# Replacements in a nanobody against a plasmid stabilization system protein

The target is a plasmid stabilization system protein from Alphaproteobacteria.

Target sequence: MPKPWRLTRQAERSLVEIARWTLETFGPRQAEAYEADLIARCAAIAAGEAPSQDCRRLIDPDLPEDLRFTRAGQHFIVFVEMPDQVVVVDVLHSRSDLPRRLASLGPRKDPEQH

Starting nanobody, numbered sequentially along the chain: QLQLVETGGGLVKPGGSLRLSCVVSGFTVSSYSMAWVRQAPGKELEWVSDIRTIIDDIYYADSVKGRFTISTDNAKNTLYLQMSSLKPEDTAVYYCARVDYSGYGGKIYWGQGTQVTVSS

In silico complex, binder last:
């Protein structure tokens, strides 16, 4: 049985932004097809059927060790695989500045004690 | 079972106002990203606005900022677009849409559309 999977709020926002851009650029048929492909890749990740790569190794060594990514079309699906579920953390354009876009997921600088 | 029904379109003079409604059934309007998308004659589709009520996340296209307001009424399960200061370039068919990424696939569900005509 494939694991359940879910989107964070940021991942859902990113998917809405992708749908908006794709619809305006390519029209409704291509927008639906592309969004379906992204969602199918999320399901494949949860089923253990999609190859993925380590974000810490390939993007930024300060990122969490359990953060992974896989390509879907023009985007990377960034996720964490937990024992009981897969959590999709973001969906990012493959040409974006991935270290910068993912920086909030890395170790935080210790804030001043107040 | 799942339905989105737009109403409230019509003919209005430049500078006038209209409120579009989208009554939904088969799902709860506040649980999804909801959008208004329009198509002017001979033009590509334009994403006008979207809202996710639970997190107060709202988007407006630059062409409508300050003139249009998107909102929901959860008790009536209805999405609204309040349009003011209407211009001839706002003439279009306006569609209500649901963008669903949680549990039911990544589909955009559309209503039938309502015509808005802004003409002197």
């Amino acid at each position: 049985m494939p694991k359940p999977w879910r989107l964070t709020r940021q991942a859902e926002r990113s998917l809405v932004e992708i749908a908006r851009w794709t619809l305006e650029t390519f029209g409704p048929r291509q927008a639906e097809a592309y969004e379906a492909d992204l969602i199918a890749r999320c399901a494949a990740i949860a089923a253990g059927e999609a190859p993925s790569q380590d974000c810490r190794r390939l993007i930024d060594p300060d990122l969490p060790e359990d953060l992974r990514f896989t390509r879907a079309g023009q985007h990377f699906i960034v996720f964490v695989e937990m024992p009981d579920q897969v959590v999709v953390v973001d969906v990012l354009h493959s040409r974006s500045d991935l270290p910068r876009r993912l920086a909030s997921l890395g170790p935080r600088k210790d804030p001043e004690q107040h | 079972q799942l339905q989105l029904v737009e109403t409230g379109g019509g003919l209005v003079k430049p500078g006038g106002s209209l409120r579009l409604s989208c009554v939904v059934s088969g799902f709860t309007v506040s649980s999804y990203s909801m959008a208004w998308v329009r198509q002017a004659p001979g033009k590509e589709l334009e994403w006008v606005s979207d809202i996710r009520t639970i997190i107060d996340d709202i988007y407006y296209a630059d062409s409508v900022k300050g003139r249009f307001t998107i909102s929901t009424d959860n008790a009536k399960n209805t999405l609204y677009l309040q349009m003011s200061s209407l211009k001839p370039e706002d003439t279009a068919v306006y569609y209500c849409a649901r963008v669903d990424y949680s549990g039911y696939g990544g589909k955009i569900y559309w209503g039938q559309g309502t015509q808005v005509t802004v003409s002197s």

All structures and binding effects here are model predictions, and experiments might show something different.

## Mutant 1: R52->S

The binder's R52, in CDR2, becomes a small, uncharged serine. Its original contacts are unknown, because the starting design cannot be placed reliably on the target. Once R52->S is made, the binder is predicted to grip the target more loosely than the starting design does. The mutant's placement is also uncertain, so no contact explains the loss.

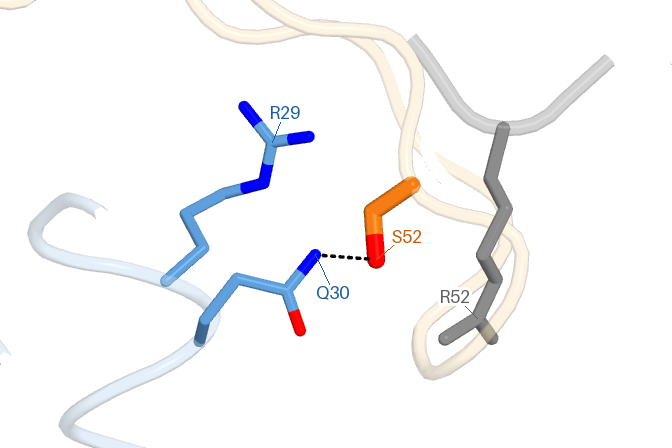
R52->S near target R29 and Q30, with the old binder laid onto the new pose, the old side chain gray, the new one orange and target residues blue. Dashes in these pictures mark polar contacts in a single prediction; the discussion ignores those that don't recur across predictions.

## Mutant 2: I55->H

A polar histidine ring replaces the hydrophobic I55 of CDR2, whose partners are likewise unknown. Introducing I55->H is expected to lower binding to the target. No dependable complex emerges to suggest why, and the starting design stays.

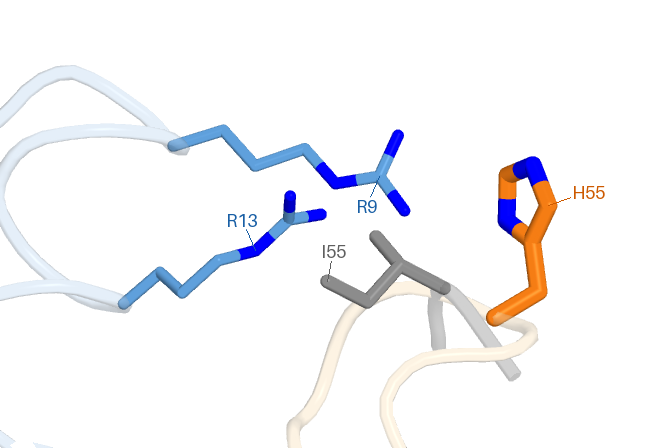
I55->H with target R9 and R13.

## Mutant 3: D50->E/R52->W/Y101->H

CDR2 receives a longer acid and a tryptophan, and CDR3 a histidine. None of the old residues has an established contact. Relative to the starting design, D50->E/R52->W/Y101->H makes the nanobody a poorer predicted binder. Its position remains unresolved, and the three effects cannot be separated.

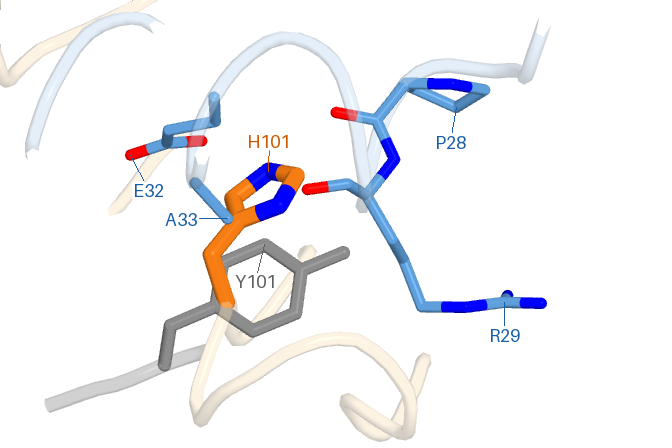
Y101->H near target P28, R29, E32 and A33, with the old binder laid onto the new pose.

## Mutant 4: I55->W/V99->Y/I108->N

Three aliphatic binder residues without known partners change: I55 in CDR2 and V99 in CDR3 become aromatic, and I108 in CDR3 becomes polar. The computed result for I55->W/V99->Y/I108->N is weaker binding to the target. There is again no trustworthy interface to interpret, and the replacements are dropped.

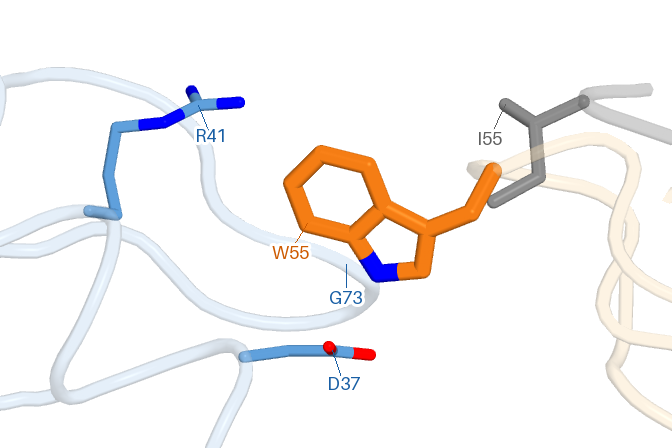
I55->W near target D37, R41 and G73, with the old binder superposed on the new pose.

## Mutant 5: T53->S/Y101->L

T53 in CDR2 loses a methyl group, and Y101 in CDR3 trades its phenol ring for a smaller aliphatic side chain. Neither has defined contacts beforehand. The T53->S/Y101->L mutant is predicted to bind the target more tightly than the starting design.

The binder now takes a well-defined position, with L101 lying against E12 and L15 on a target helix and S53 making no lasting contact. Leucine may fit this surface more readily than tyrosine, although serine could also help by altering its loop. Both are carried forward as the best design so far.

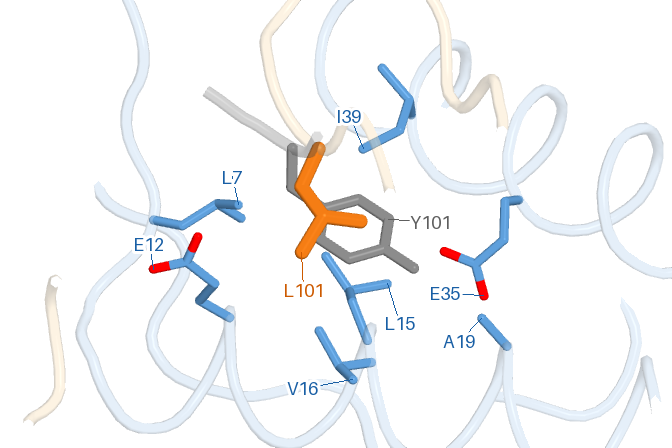
Y101->L among target L7, E12, L15, V16, A19, E35 and I39.

## Mutant 6: R52->Y/S102->D

In the best design so far, binder R52 rests against target E12 and V16 and forms a salt bridge with E12. S102 in CDR3 just grazes target I39. With R52->Y/S102->D in place, the target is expected to be engaged far worse than by that design.

The defined binding position is lost. Removing a positive charge and adding a negative one plausibly suits the neighborhood of target E12 poorly, but either replacement could dominate.

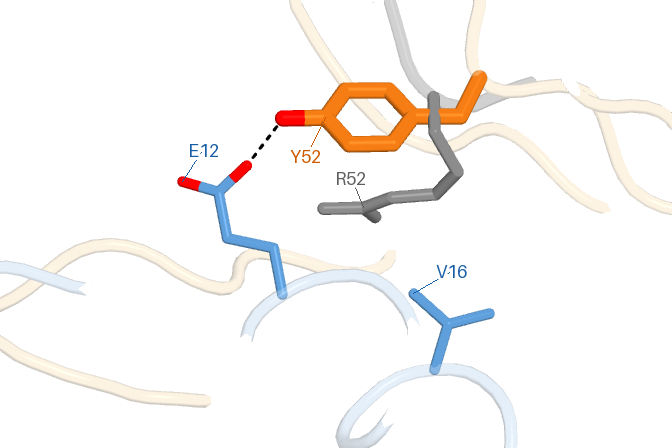
R52->Y beside target E12 and V16.

## Mutant 7: R52->N/I54->E/L101->Y

This mutant replaces the binder's R52, paired with target E12, and L101, which meets target E12 and L15. It also makes an acid of I54, a CDR2 residue with no persistent contact. Once R52->N/I54->E/L101->Y is made, the modelled grip on the target is far looser than that of the best design so far.

No new contacts can be assigned. The lost salt bridge, the added negative charge and the returning tyrosine are all possible causes.

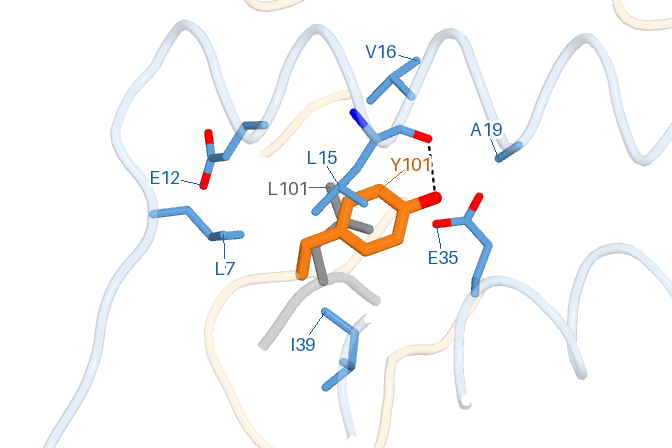
L101->Y among target L7, E12, L15, V16, A19, E35 and I39.

## Mutant 8: R52->L/L101->Y/S102->D

Leucine replaces binder R52 at target E12 and V16. In CDR3, tyrosine replaces L101 at target E12 and L15, and aspartate replaces S102 at the edge of target I39. Introducing R52->L/L101->Y/S102->D is predicted to lower binding sharply.

The mutant has no reliable placement. Extra bulk and charge side by side in CDR3 may fit poorly, though their cost cannot be separated from that of losing the arginine.

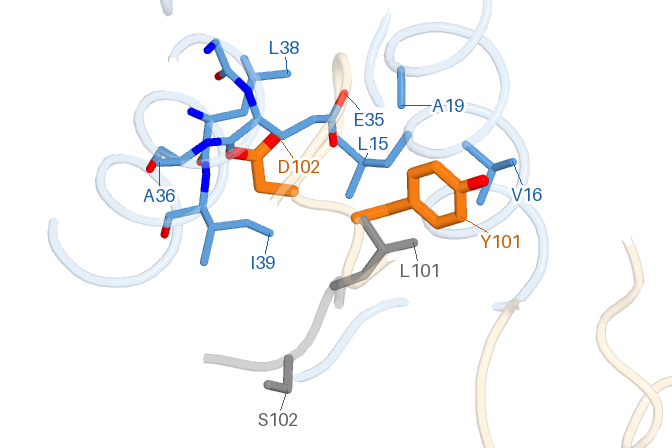
L101->Y/S102->D near target L15, V16, A19, Y34, E35 and I39, with the mutant laid onto the earlier design's pose.

## Mutant 9: R52->N/I55->L/L101->Y

Binder I55, which leans on target R9, becomes its isomer leucine. The binder's R52 and L101, both in contact with target E12, change with it. Relative to the best design so far, R52->N/I55->L/L101->Y gives a much poorer predicted binder.

The interface is again unresolved. No acid is added this time, which suggests that the two replacements shared with mutant 7 may be damaging without one.

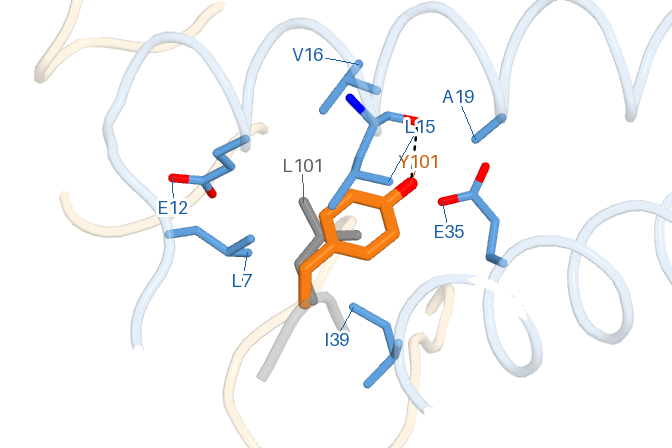
L101->Y with target residues including E12, L15, E35 and I39.

## Mutant 10: R52->L

Binder R52 alone changes, so the side chain lying against target E12 and V16 becomes shorter and nonpolar. The computation for R52->L gives weaker binding than for the best design so far.

Where the leucine sits cannot be determined. It cannot form a salt bridge with target E12, and in this background its packing apparently does not make up the difference.

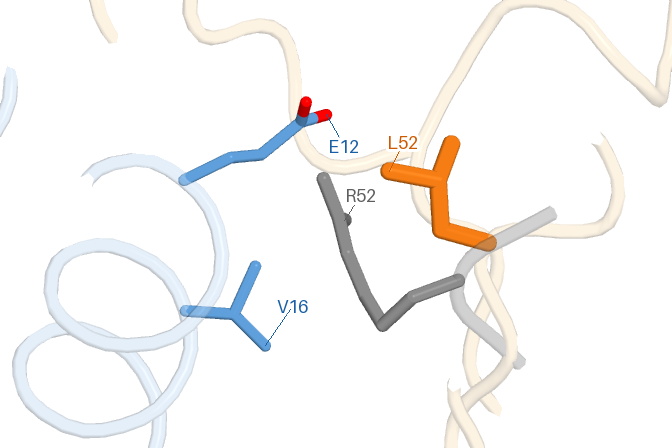
R52->L beside target E12 and V16.

## Mutant 11: I55->L/L101->Y/S102->D

The replacements fall on binder I55, next to target R9, on L101, against target E12 and L15, and on S102, which brushes target I39. The I55->L/L101->Y/S102->D mutant is expected to bind less tightly than the best design so far.

Its contacts are uncertain. The loss is smaller than in mutants 8 and 9, perhaps because R52 remains. Every return to Y101 has fared badly, but always alongside other replacements.

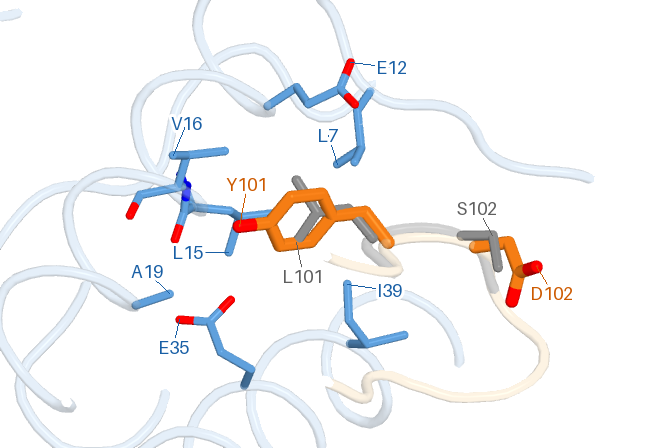
L101->Y/S102->D among target L7, E12, L15, V16, A19, E35 and I39.

## Mutant 12: I55->R/I108->L

Binder I55 gives way to arginine beside target R9, and I108, in faint contact with target A31 and E32, becomes leucine. With I55->R/I108->L in place, the target is predicted to be engaged about as well as by the best design so far.

R55 holds no regular contact, while L108 lightly touches target L23, A31 and E32. The packing of I55 therefore seems dispensable, unless the leucine offsets its loss. Neither replacement is kept.

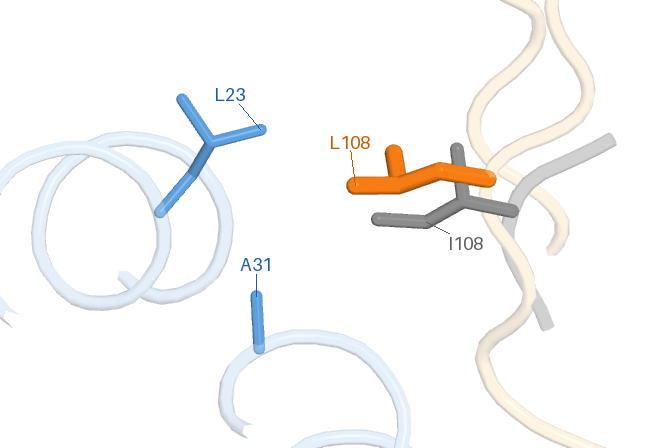
I108->L near target L23 and A31.

## Mutant 13: I108->F

An aromatic ring replaces binder I108, which only skims target A31 and E32. Once I108->F is made, the binder is expected to grip the target far more loosely than the best design so far does.

The model no longer settles on a binding position. Since leucine is tolerated here in mutant 12, the larger, rigid ring may be hard to accommodate with the rest of this binder unchanged.

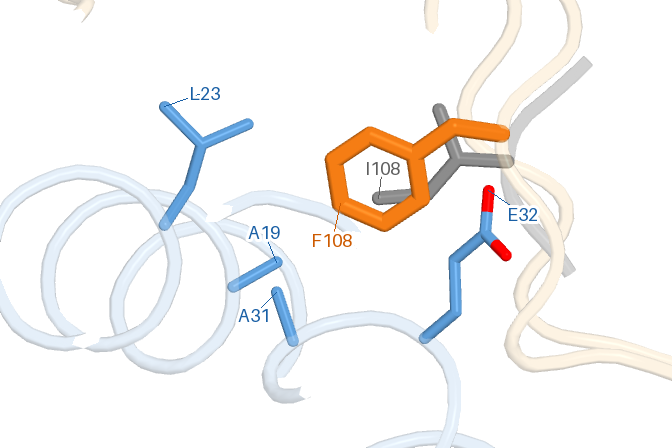
I108->F with target A19, L23, A31 and E32.

## Mutant 14: R52->E

This replacement reverses the charge of binder R52, which pairs with target E12 and lies against V16. Introducing R52->E lowers predicted binding to the target.

The new contacts cannot be trusted, but a glutamate would lose the salt bridge and could repel target E12. Mutant 5 remains the best design so far.

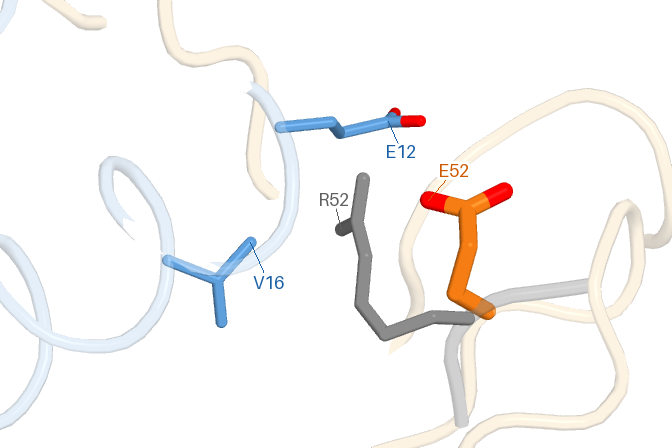
R52->E near target E12 and V16, with the mutant overlaid on the earlier design's pose.

## Mutant 15: R52->L/D56->G/I108->F

Leucine replaces binder R52, the salt-bridge partner of target E12. Glycine replaces D56, a CDR2 residue without a stable contact, and phenylalanine replaces I108 at the fringe of target A31 and E32. Relative to the best design so far, R52->L/D56->G/I108->F makes a far better predicted binder, and all three are carried forward.

L52 nestles against target E12, R13 and V16. F108 covers target A19, L23 and A31 and makes a backbone hydrogen bond to E32. Elsewhere, binder W47 gains packing against target V16, binder D50 a salt bridge with target R13, and binder S53 a backbone hydrogen bond to target E12.

R52->L and I108->F are each harmful alone, so their effects depend on context. Together they may let the binder settle differently onto the nonpolar faces of the helices. G56 has no steady contact, but could help by freeing the loop or removing a negative charge. No mutant isolates its role.

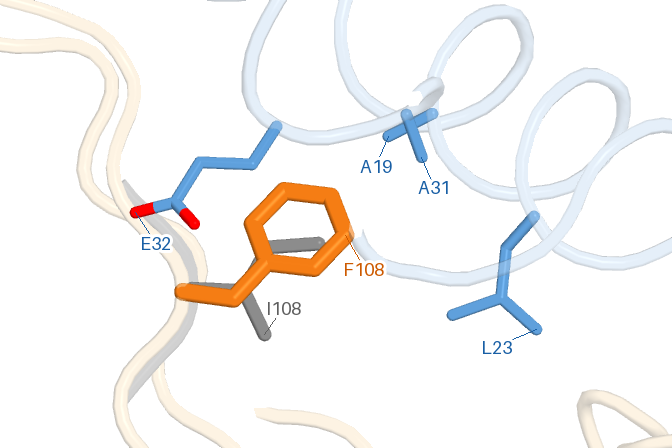
I108->F among target A19, L23, A31 and E32.

## Mutant 16: S53->Y/I58->E/V99->D

Binder S53, hydrogen-bonded to target E12 through both backbone and side chain, becomes tyrosine. Binder I58 and V99, which graze target R13 and A19 respectively, become acids. The computed outcome for S53->Y/I58->E/V99->D is much weaker binding than for the best design so far.

No clear interface survives. Tyrosine may be too large to preserve the serine's hydrogen bonds, and aspartate may be costly beside the nonpolar target A19. Their separate effects are unknown.

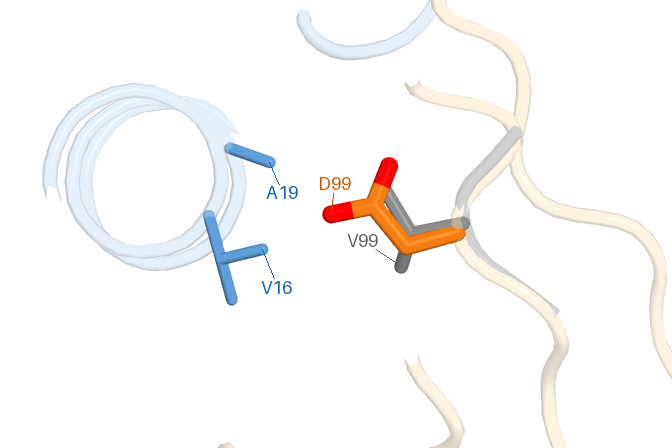
V99->D near target V16 and A19, with the mutant laid onto the earlier design's pose.

## Mutant 17: Y59->Q/G106->H

Y59 in CDR2 lies against target R20, and G106 in CDR3 lightly contacts target E32, E35, A36 and I39. With Y59->Q/G106->H in place, modelled engagement of the target is far worse than for the best design so far.

The mutant cannot be positioned with confidence. Glutamine lacks the flat ring that meets the target arginine, and histidine adds a side chain where the loop passes close to a helix. Either could explain the loss, and neither is kept.

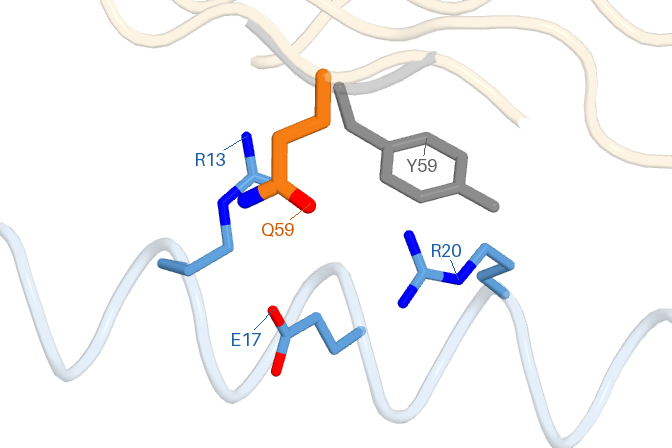
Y59->Q near target R13, E17 and R20, with the mutant superposed on the earlier design's pose.

## Mutant 18: V99->I

Binder V99, in marginal contact with target A19, grows by one carbon and stays branched and nonpolar. The V99->I mutant is predicted to bind the target more tightly than the best design so far, and it is kept.

I99 has no consistent target contact, and binder F108 loses its packing against target L23, so the contacts do not explain the gain. Better internal support for CDR3 is one possibility.

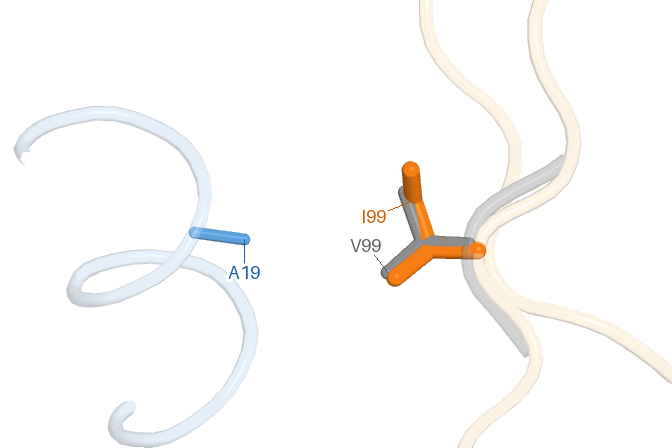
V99->I near target A19.

## The final design and what the target wants

The best design overall is mutant 18, which carries R52->L/T53->S/D56->G/V99->I/Y101->L/I108->F. It has a confidently modelled interface and far better predicted binding than the starting nanobody.

Final sequence: QLQLVETGGGLVKPGGSLRLSCVVSGFTVSSYSMAWVRQAPGKELEWVSDILSIIGDIYYADSVKGRFTISTDNAKNTLYLQMSSLKPEDTAVYYCARIDLSGYGGKFYWGQGTQVTVSS

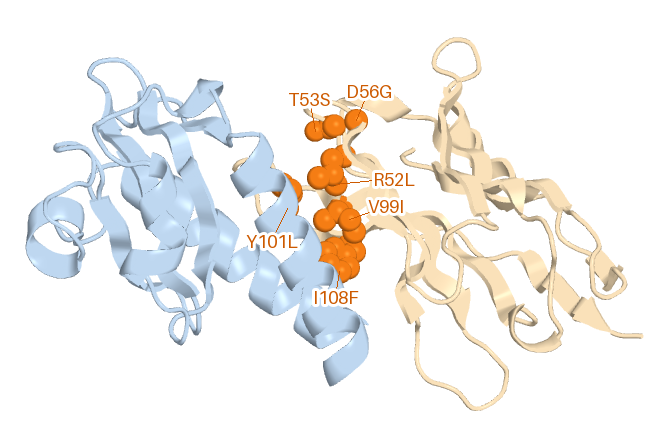
The whole final complex, with the target pale blue, the binder pale orange and the side chains that differ from the start as orange spheres.

The predictions favor a binder that covers the target's helices with hydrophobic side chains. In CDR3, a leucine at 101 meets target L7, E12, L15, E35 and I39, and a phenylalanine at 108 meets target A19, A31, E32 and E35. In CDR2, L52 covers target E12, R13 and V16, I54 and I55 lie against target R9, and the ring of Y59 rests on target R20. The framework contributes too: W47 spans the target helix from V16 to E24, while L45 and W110 reach target L23.

Polar contacts complete the modelled interface. Target E12 forms hydrogen bonds with the binder's small S33 and S53 and with the backbone at I54. Binder D57 forms a salt bridge with target R9, and binder K107 with target E32.

The predictions favor keeping L52, G56 and F108 as a set, since the leucine or phenylalanine alone is a setback, and they prefer isoleucine to valine at 99. They disfavor combinations that put bulky rings at binder positions 53, 101 or 106, add acids at 54, 58, 99 or 102, or remove the ring at 59, although none of those replacements is tested alone.